# Designing a minibinder against a DUF3168 protein

The target is a DUF3168 domain-containing protein from Actinomycetes.

Target sequence: MYPHLDQVGTVAVLDALSPGQNAPWLVEGVLYCWLESEDEYLYQGWEPDGVEHLTVTIGHRPDWAIEIEVSGRVDGTEQLRRLVLTLLEHGGVVTDDYSDHAWTAGEIRSHARHEGLTFFDFRGSYNRLI

Starting binder: QPPEDFFWFVGAPPPVRRLNRRLAAGQPEEVASFSPSVLAAYSYRLRRDGRTNPAFEAEVRARYSDEEVERILSA

Every structure and every effect on binding here comes from computation, not experiment.

## Helix 3 and the loops around the binder's strand

What happens when binder helix 3 takes Val38 to Glu and Arg48 to Met?

Predicted binding is much weaker, so the starting design remains the incumbent, the best so far. Binder Arg48 lies against target Trp34 and forms salt bridges with target Glu36, Glu67 and Glu69, while binder Val38 touches target Gly45. Neither replacement holds a contact. Removing a positive charge from that acidic cluster is probably costly.

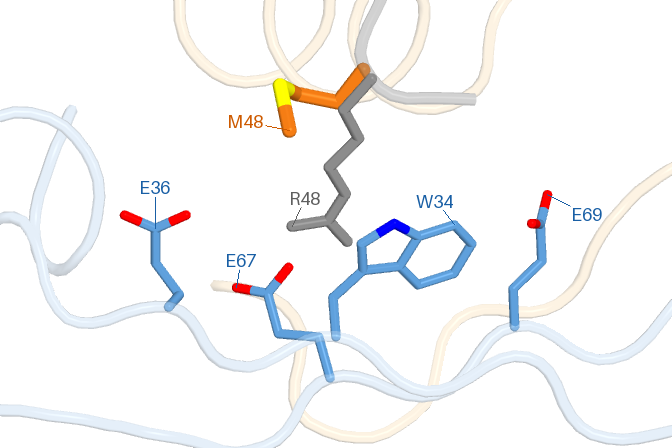
Arg48 to Met, with the old side chain gray, the new one orange, and target Trp34, Glu36, Glu67 and Glu69 blue. Dashes in these pictures mark polar contacts in a single prediction; the text goes by what most predictions agree on, which may be fewer bonds.

And if Arg48 to Met comes with Phe6 to Ala, in the binder's opening loop?

Again, predicted binding is much weaker. The incumbent's Phe6 shares a backbone hydrogen bond with target Gly72, but the variant cannot be placed reliably, so its contacts are unknown.

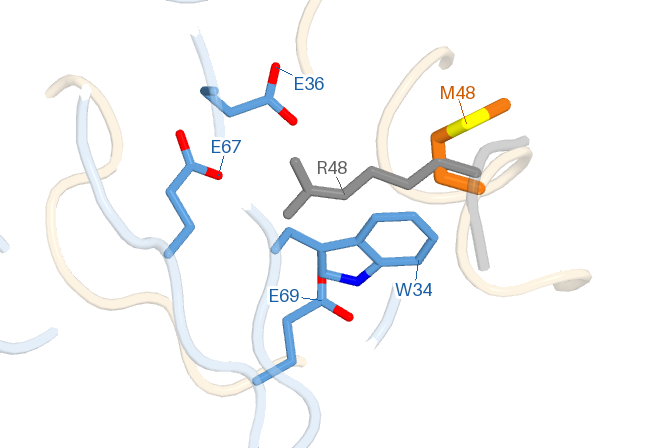
Arg48 to Met, overlaid on the incumbent's pose beside target Trp34, Glu36, Glu67 and Glu69.

How do the binder loop substitutions Asp5 to Lys and Pro13 to Tyr fare?

They make predicted binding much weaker. Lys5 loses a marginal contact with target Arg73, whose charge it now shares. Tyr13 keeps proline's contact with target Trp46 and adds hydrogen bonds to that loop's backbone. Such gains do not explain the result, though proline's rigidity may matter.

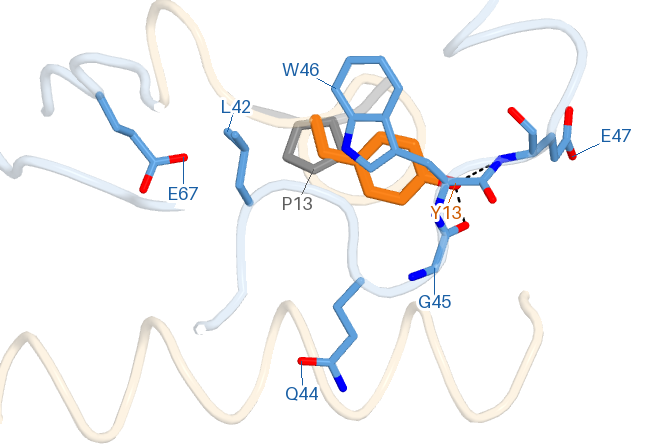
Pro13 to Tyr near target Gly45, Trp46 and Glu47.

What follows from Glu4 to Asp in the opening loop and Tyr44 to Arg in helix 3?

Predicted binding is stronger, and both substitutions enter the incumbent. Binder Asp4 preserves the contacts with target Arg73. Binder Arg44 turns tyrosine's hydrogen bond with target Glu36 into a salt bridge, still rests on target Tyr41, and adds a hydrogen bond to target Gln44. Better charge pairing is plausible, although neither substitution is tested alone.

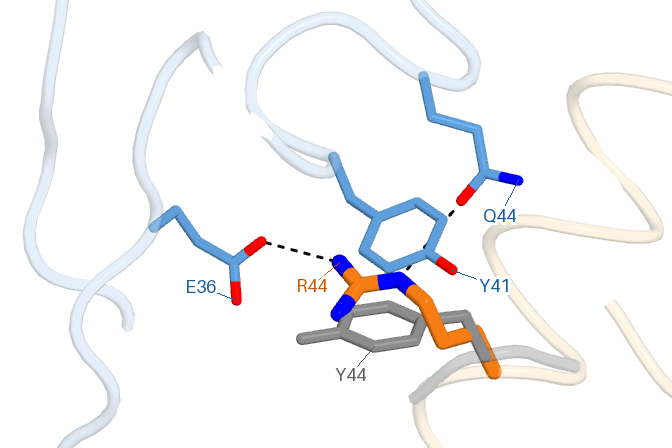
Tyr44 to Arg with target Glu36, Tyr41 and Gln44.

Does the binder gain or lose from Pro13 to Phe, just before helix 1, with Val38 to Ser?

Its predicted binding is far weaker. Phe13 touches target Leu42 as well as Trp46, and Ser38 exchanges packing on target Gly45 for a hydrogen bond. Elsewhere, salt bridges to target Arg73 and Asp100 disappear, suggesting that the wider fit is disturbed.

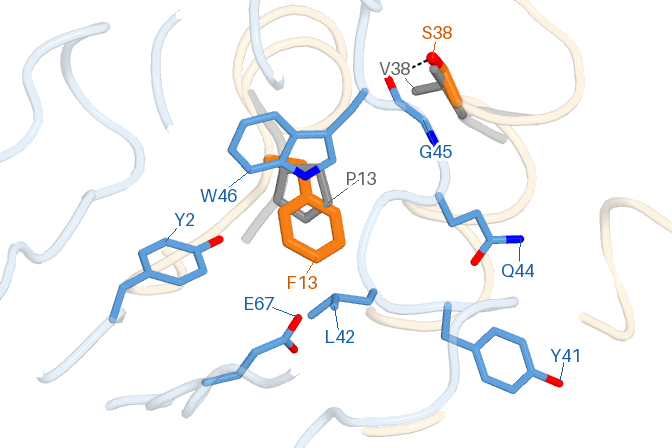
Pro13 to Phe and Val38 to Ser near target Leu42, Gly45 and Trp46.

What about Gln1 to Val at the binder's tip, together with Arg48 to Ala?

Much weaker binding is predicted. Binder Gln1 only grazes target Tyr126, whereas Arg48 holds three glutamates with a charge and reach that alanine lacks. No dependable arrangement emerges from which to read new contacts.

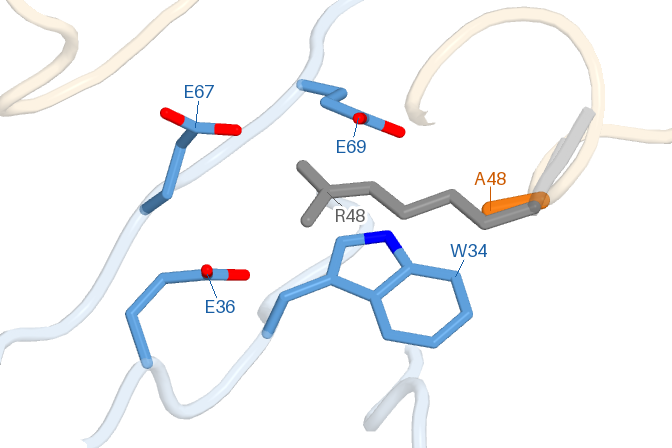
Arg48 to Ala, overlaid on the incumbent's pose beside target Trp34, Glu36, Glu67 and Glu69.

How does helix 3 respond to Ala40 to Gly, Arg44 to Lys and Arg48 to Val?

Predicted binding becomes far weaker. Binder Lys44 and Val48 still touch target Tyr41 and Trp34, respectively, but the salt bridges from both positions vanish. Lysine thus keeps the charge without reproducing arginine's contacts here. Gly40 loses a faint contact with target Gln44 and may loosen the helix.

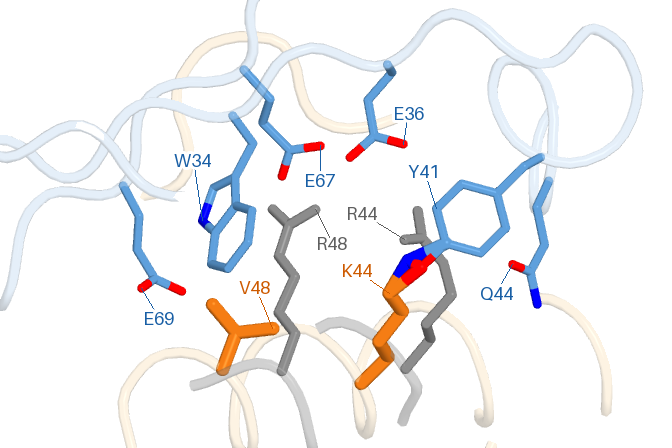
Arg48 to Val and Arg44 to Lys with target Trp34, Glu36, Tyr41, Glu67 and Glu69.

## The binder's strand and its surroundings

What is the effect of Phe9 to Arg in the strand, paired with Arg44 to Gln?

The pair leaves predicted binding much weaker. Binder Arg9 retains phenylalanine's contacts and adds a salt bridge to target Glu67, but position 44 lets go of target Glu36 and Gln44. The backbone bond to target Gly72 also breaks. The new bridge apparently cannot offset these losses.

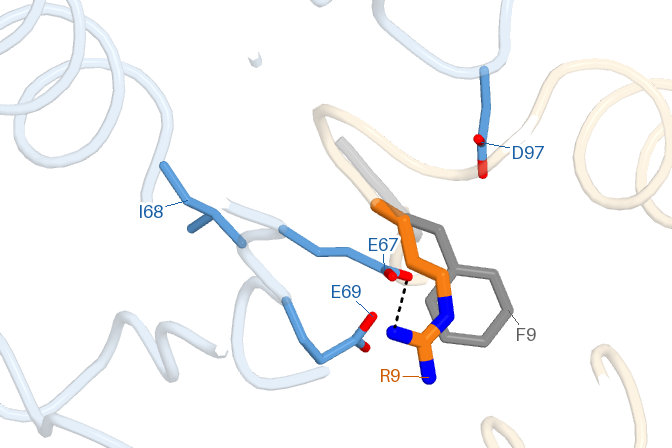
Phe9 to Arg among target Glu67, Ile68, Glu69 and Asp97.

Where do Phe6 to Tyr, just before the strand, and Arg48 to Leu lead?

They lead to much weaker predicted binding. The variant's position on the target is too uncertain to assign contacts. Leucine, like methionine, offers a hydrophobic chain where the target's glutamates probably favor a positive charge.

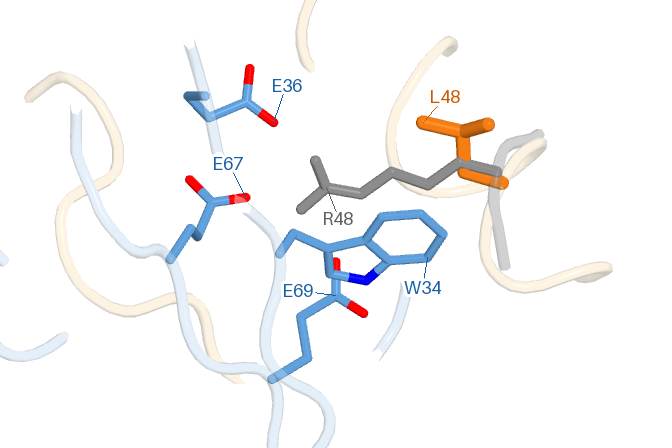
Arg48 to Leu, overlaid on the incumbent's pose beside target Trp34, Glu36, Glu67 and Glu69.

What if one round combines Phe7 to Ile in the strand, Pro28 to Leu in helix 2 and Asp49 to Ala in helix 3?

Stronger binding is predicted, and all three are carried forward. Binder Ile7 keeps contact with target Glu69 but gives up the ring's contacts with target Tyr32, Val70 and Ser71. Position 28 has no lasting contact before or after. Binder Ala49 removes a negative charge beside target Glu69, which may relieve repulsion, though its share of the gain is unknown.

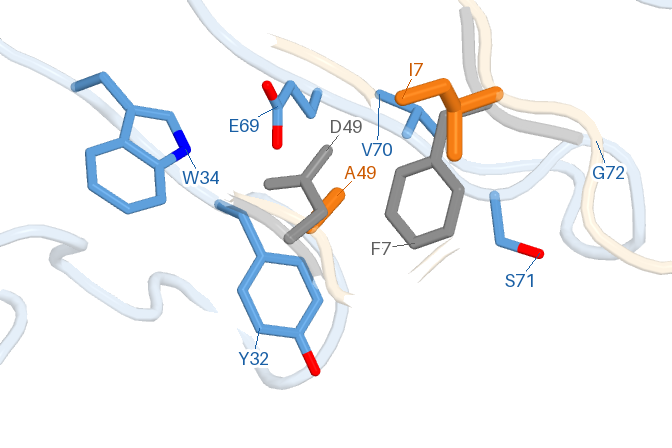
Phe7 to Ile and Asp49 to Ala near target Tyr32, Glu69, Val70 and Ser71.

How does the binder do with Leu46 to Tyr in helix 3 and Asn53 to Leu in the following loop?

Predicted binding is stronger, making this the new incumbent. Neither position steadily touches the target in either design, so direct contacts offer no explanation. Nearby binder Arg51 gains a hydrogen bond to target Ser71, perhaps through a shift in the loop.

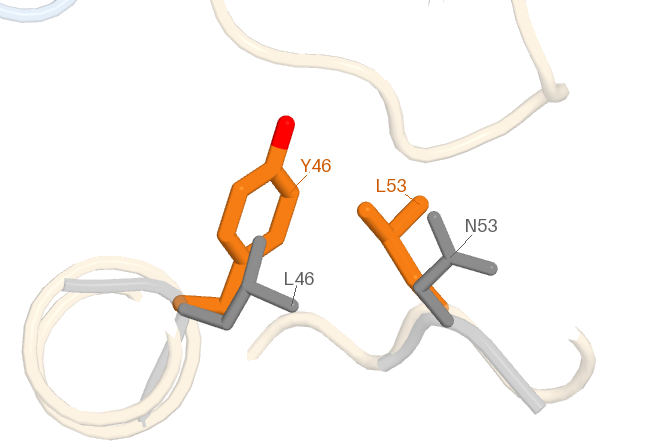
Leu46 to Tyr and Asn53 to Leu, with no target residue near enough to draw.

## Helices 1 and 3 and the strand pairing

What comes of Arg18 to Met in helix 1 and Arg48 to Pro in helix 3?

The result is far weaker predicted binding. Binder Met18 loses the salt bridge to target Glu47, and Pro48 holds neither target Trp34 nor the acidic cluster. Proline may also distort the helix.

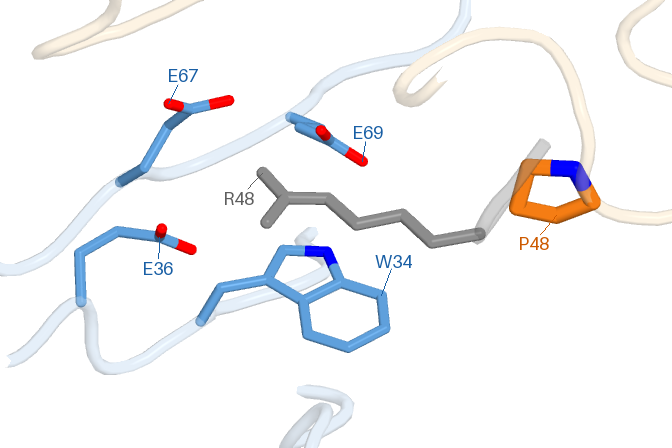
Arg48 to Pro with target Trp34, Glu36, Glu67 and Glu69.

How do Val10 to Met in the strand, Arg21 to His in helix 1 and Ala40 to Gln in helix 3 compare with the incumbent?

Predicted binding is weaker. Binder Met10 keeps valine's contacts with target Ile68, Leu80 and Phe120 and also reaches target Asp96 and Phe119. Binder His21 loses the salt bridge to target Asp100, while position 40 still only brushes target Gln44. The missing bridge could matter, as could binder Trp8 losing contact with target Tyr98 and Leu129.

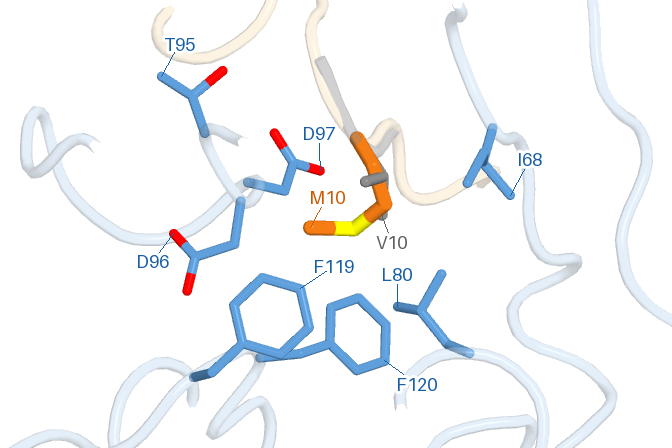
Val10 to Met among target Ile68, Leu80, Asp96, Phe119 and Phe120.

What happens with Ile7 to Phe and Phe9 to Arg in the strand, plus Ser37 to Asp in helix 3?

Together they give weaker predicted binding. Binder Phe7 regains target Val70 and Ser71. Binder Arg9 bridges to target Glu67 and Glu69 but no longer packs against target Asp97, and binder Asp37 loses serine's hydrogen bond to the backbone of target Gly45. Added salt bridges again seem insufficient to cover the losses.

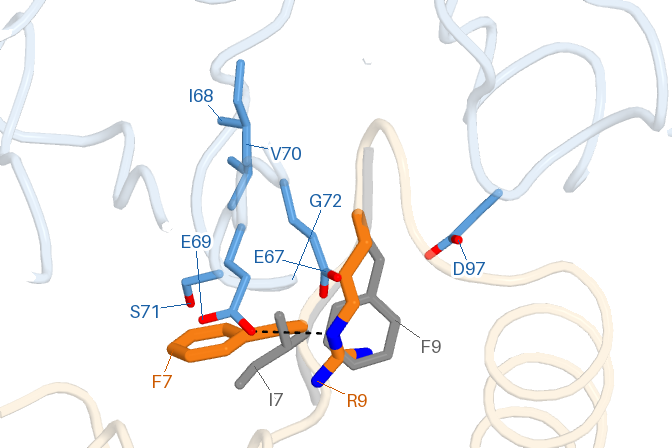
Phe9 to Arg and Ile7 to Phe with target Glu67, Glu69, Val70, Ser71 and Asp97.

And Gln1 to Ile and Phe6 to Asn in the opening loop, with Phe9 to Ser?

Predicted binding comes out weaker. Binder Ile1 settles against target Phe122, Arg123 and Tyr126, and Asn6 keeps the backbone bond to target Gly72. Binder Ser9 trades packing against target Asp97 for a hydrogen bond. As with arginine there, the missing aromatic ring may contribute.

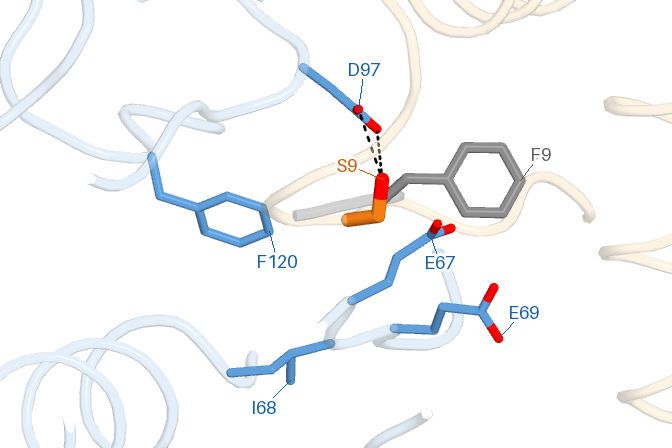
Phe9 to Ser near target Glu67, Glu69 and Asp97.

Which way do Ile7 to Gln in the strand and Pro13 to Lys in the next loop move the design?

They move it toward much weaker predicted binding. Binder Gln7 only skims target Glu69, where isoleucine packs. Binder Lys13 keeps target Trp46 and hydrogen bonds to the backbones of target Tyr41 and Gln44. Like tyrosine and phenylalanine, it adds contacts yet may sacrifice a loop shape that proline holds.

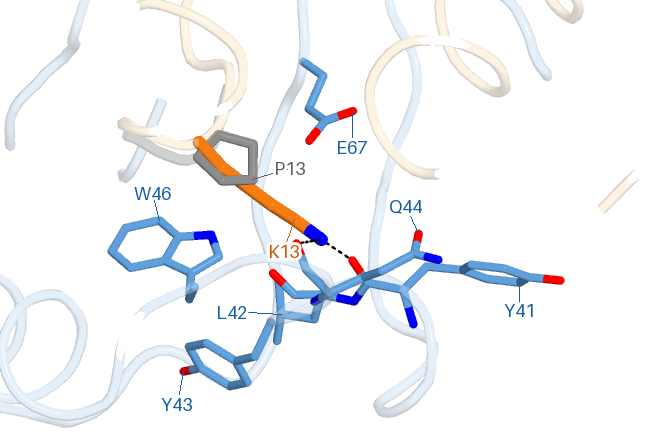
Pro13 to Lys near target Tyr41, Tyr43, Gln44 and Trp46.

What results from Gly11 to Tyr, just after the strand, and Arg48 to Asn?

Binding is predicted to be far weaker. Binder Tyr11 touches target Glu67 but loses glycine's backbone bond to target Thr95, perhaps because a bulky side chain displaces the loop. Binder Asn48 retains target Trp34 without any of arginine's salt bridges.

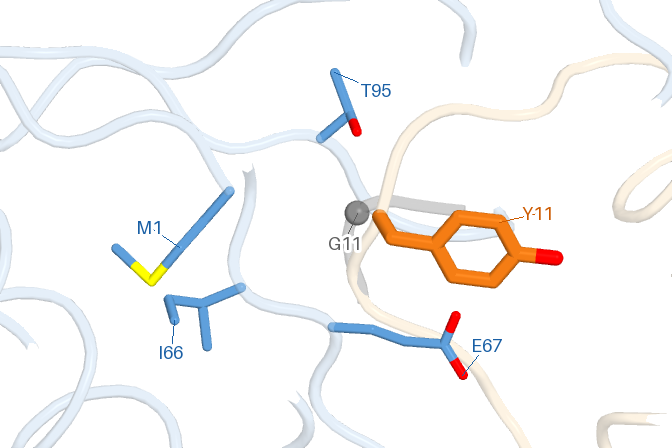
Gly11 to Tyr with target Met1, Ile66, Glu67 and Thr95.

## The whole interface

The best design carries Glu4 to Asp, Phe7 to Ile, Pro28 to Leu, Tyr44 to Arg, Leu46 to Tyr, Asp49 to Ala and Asn53 to Leu. Its predicted binding is much stronger than the starting design's, and its interface is modelled with confidence.

Final binder: QPPDDFIWFVGAPPPVRRLNRRLAAGQLEEVASFSPSVLAAYSRRYRRAGRTLPAFEAEVRARYSDEEVERILSA

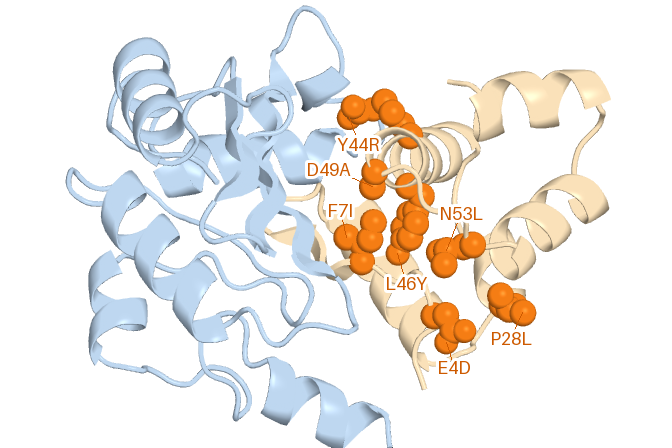
The final complex, with the target pale blue, the binder pale orange and side chains that differ from the start as orange spheres.

The predictions favor arginines on helix 3, at binder positions 44, 45 and 48, facing target Glu36, Glu67 and Glu69, with an uncharged residue at 49. Every round that replaces Arg48 has much weaker predicted binding, although each includes other substitutions.

They also favor a hydrophobic binder strand. Its Trp8 and Val10 pair with the backbones of target Val70 and Ile68 and pack against target Phe120, while an aromatic ring at 9 lies on target Glu69 and Asp97. Beyond the strand, the preferred binder keeps small Gly11 beside target Thr95 and rigid Pro13 against target Trp46. Binder Arg17, Arg18 and Arg21 meet target Asp100 and Glu47, and an acidic residue at binder position 4 pairs with target Arg73.

On these predictions, avoid stripping the interface arginines, placing an acid beside target Glu69, or putting large side chains at binder positions 11 and 13, even when they add local contacts.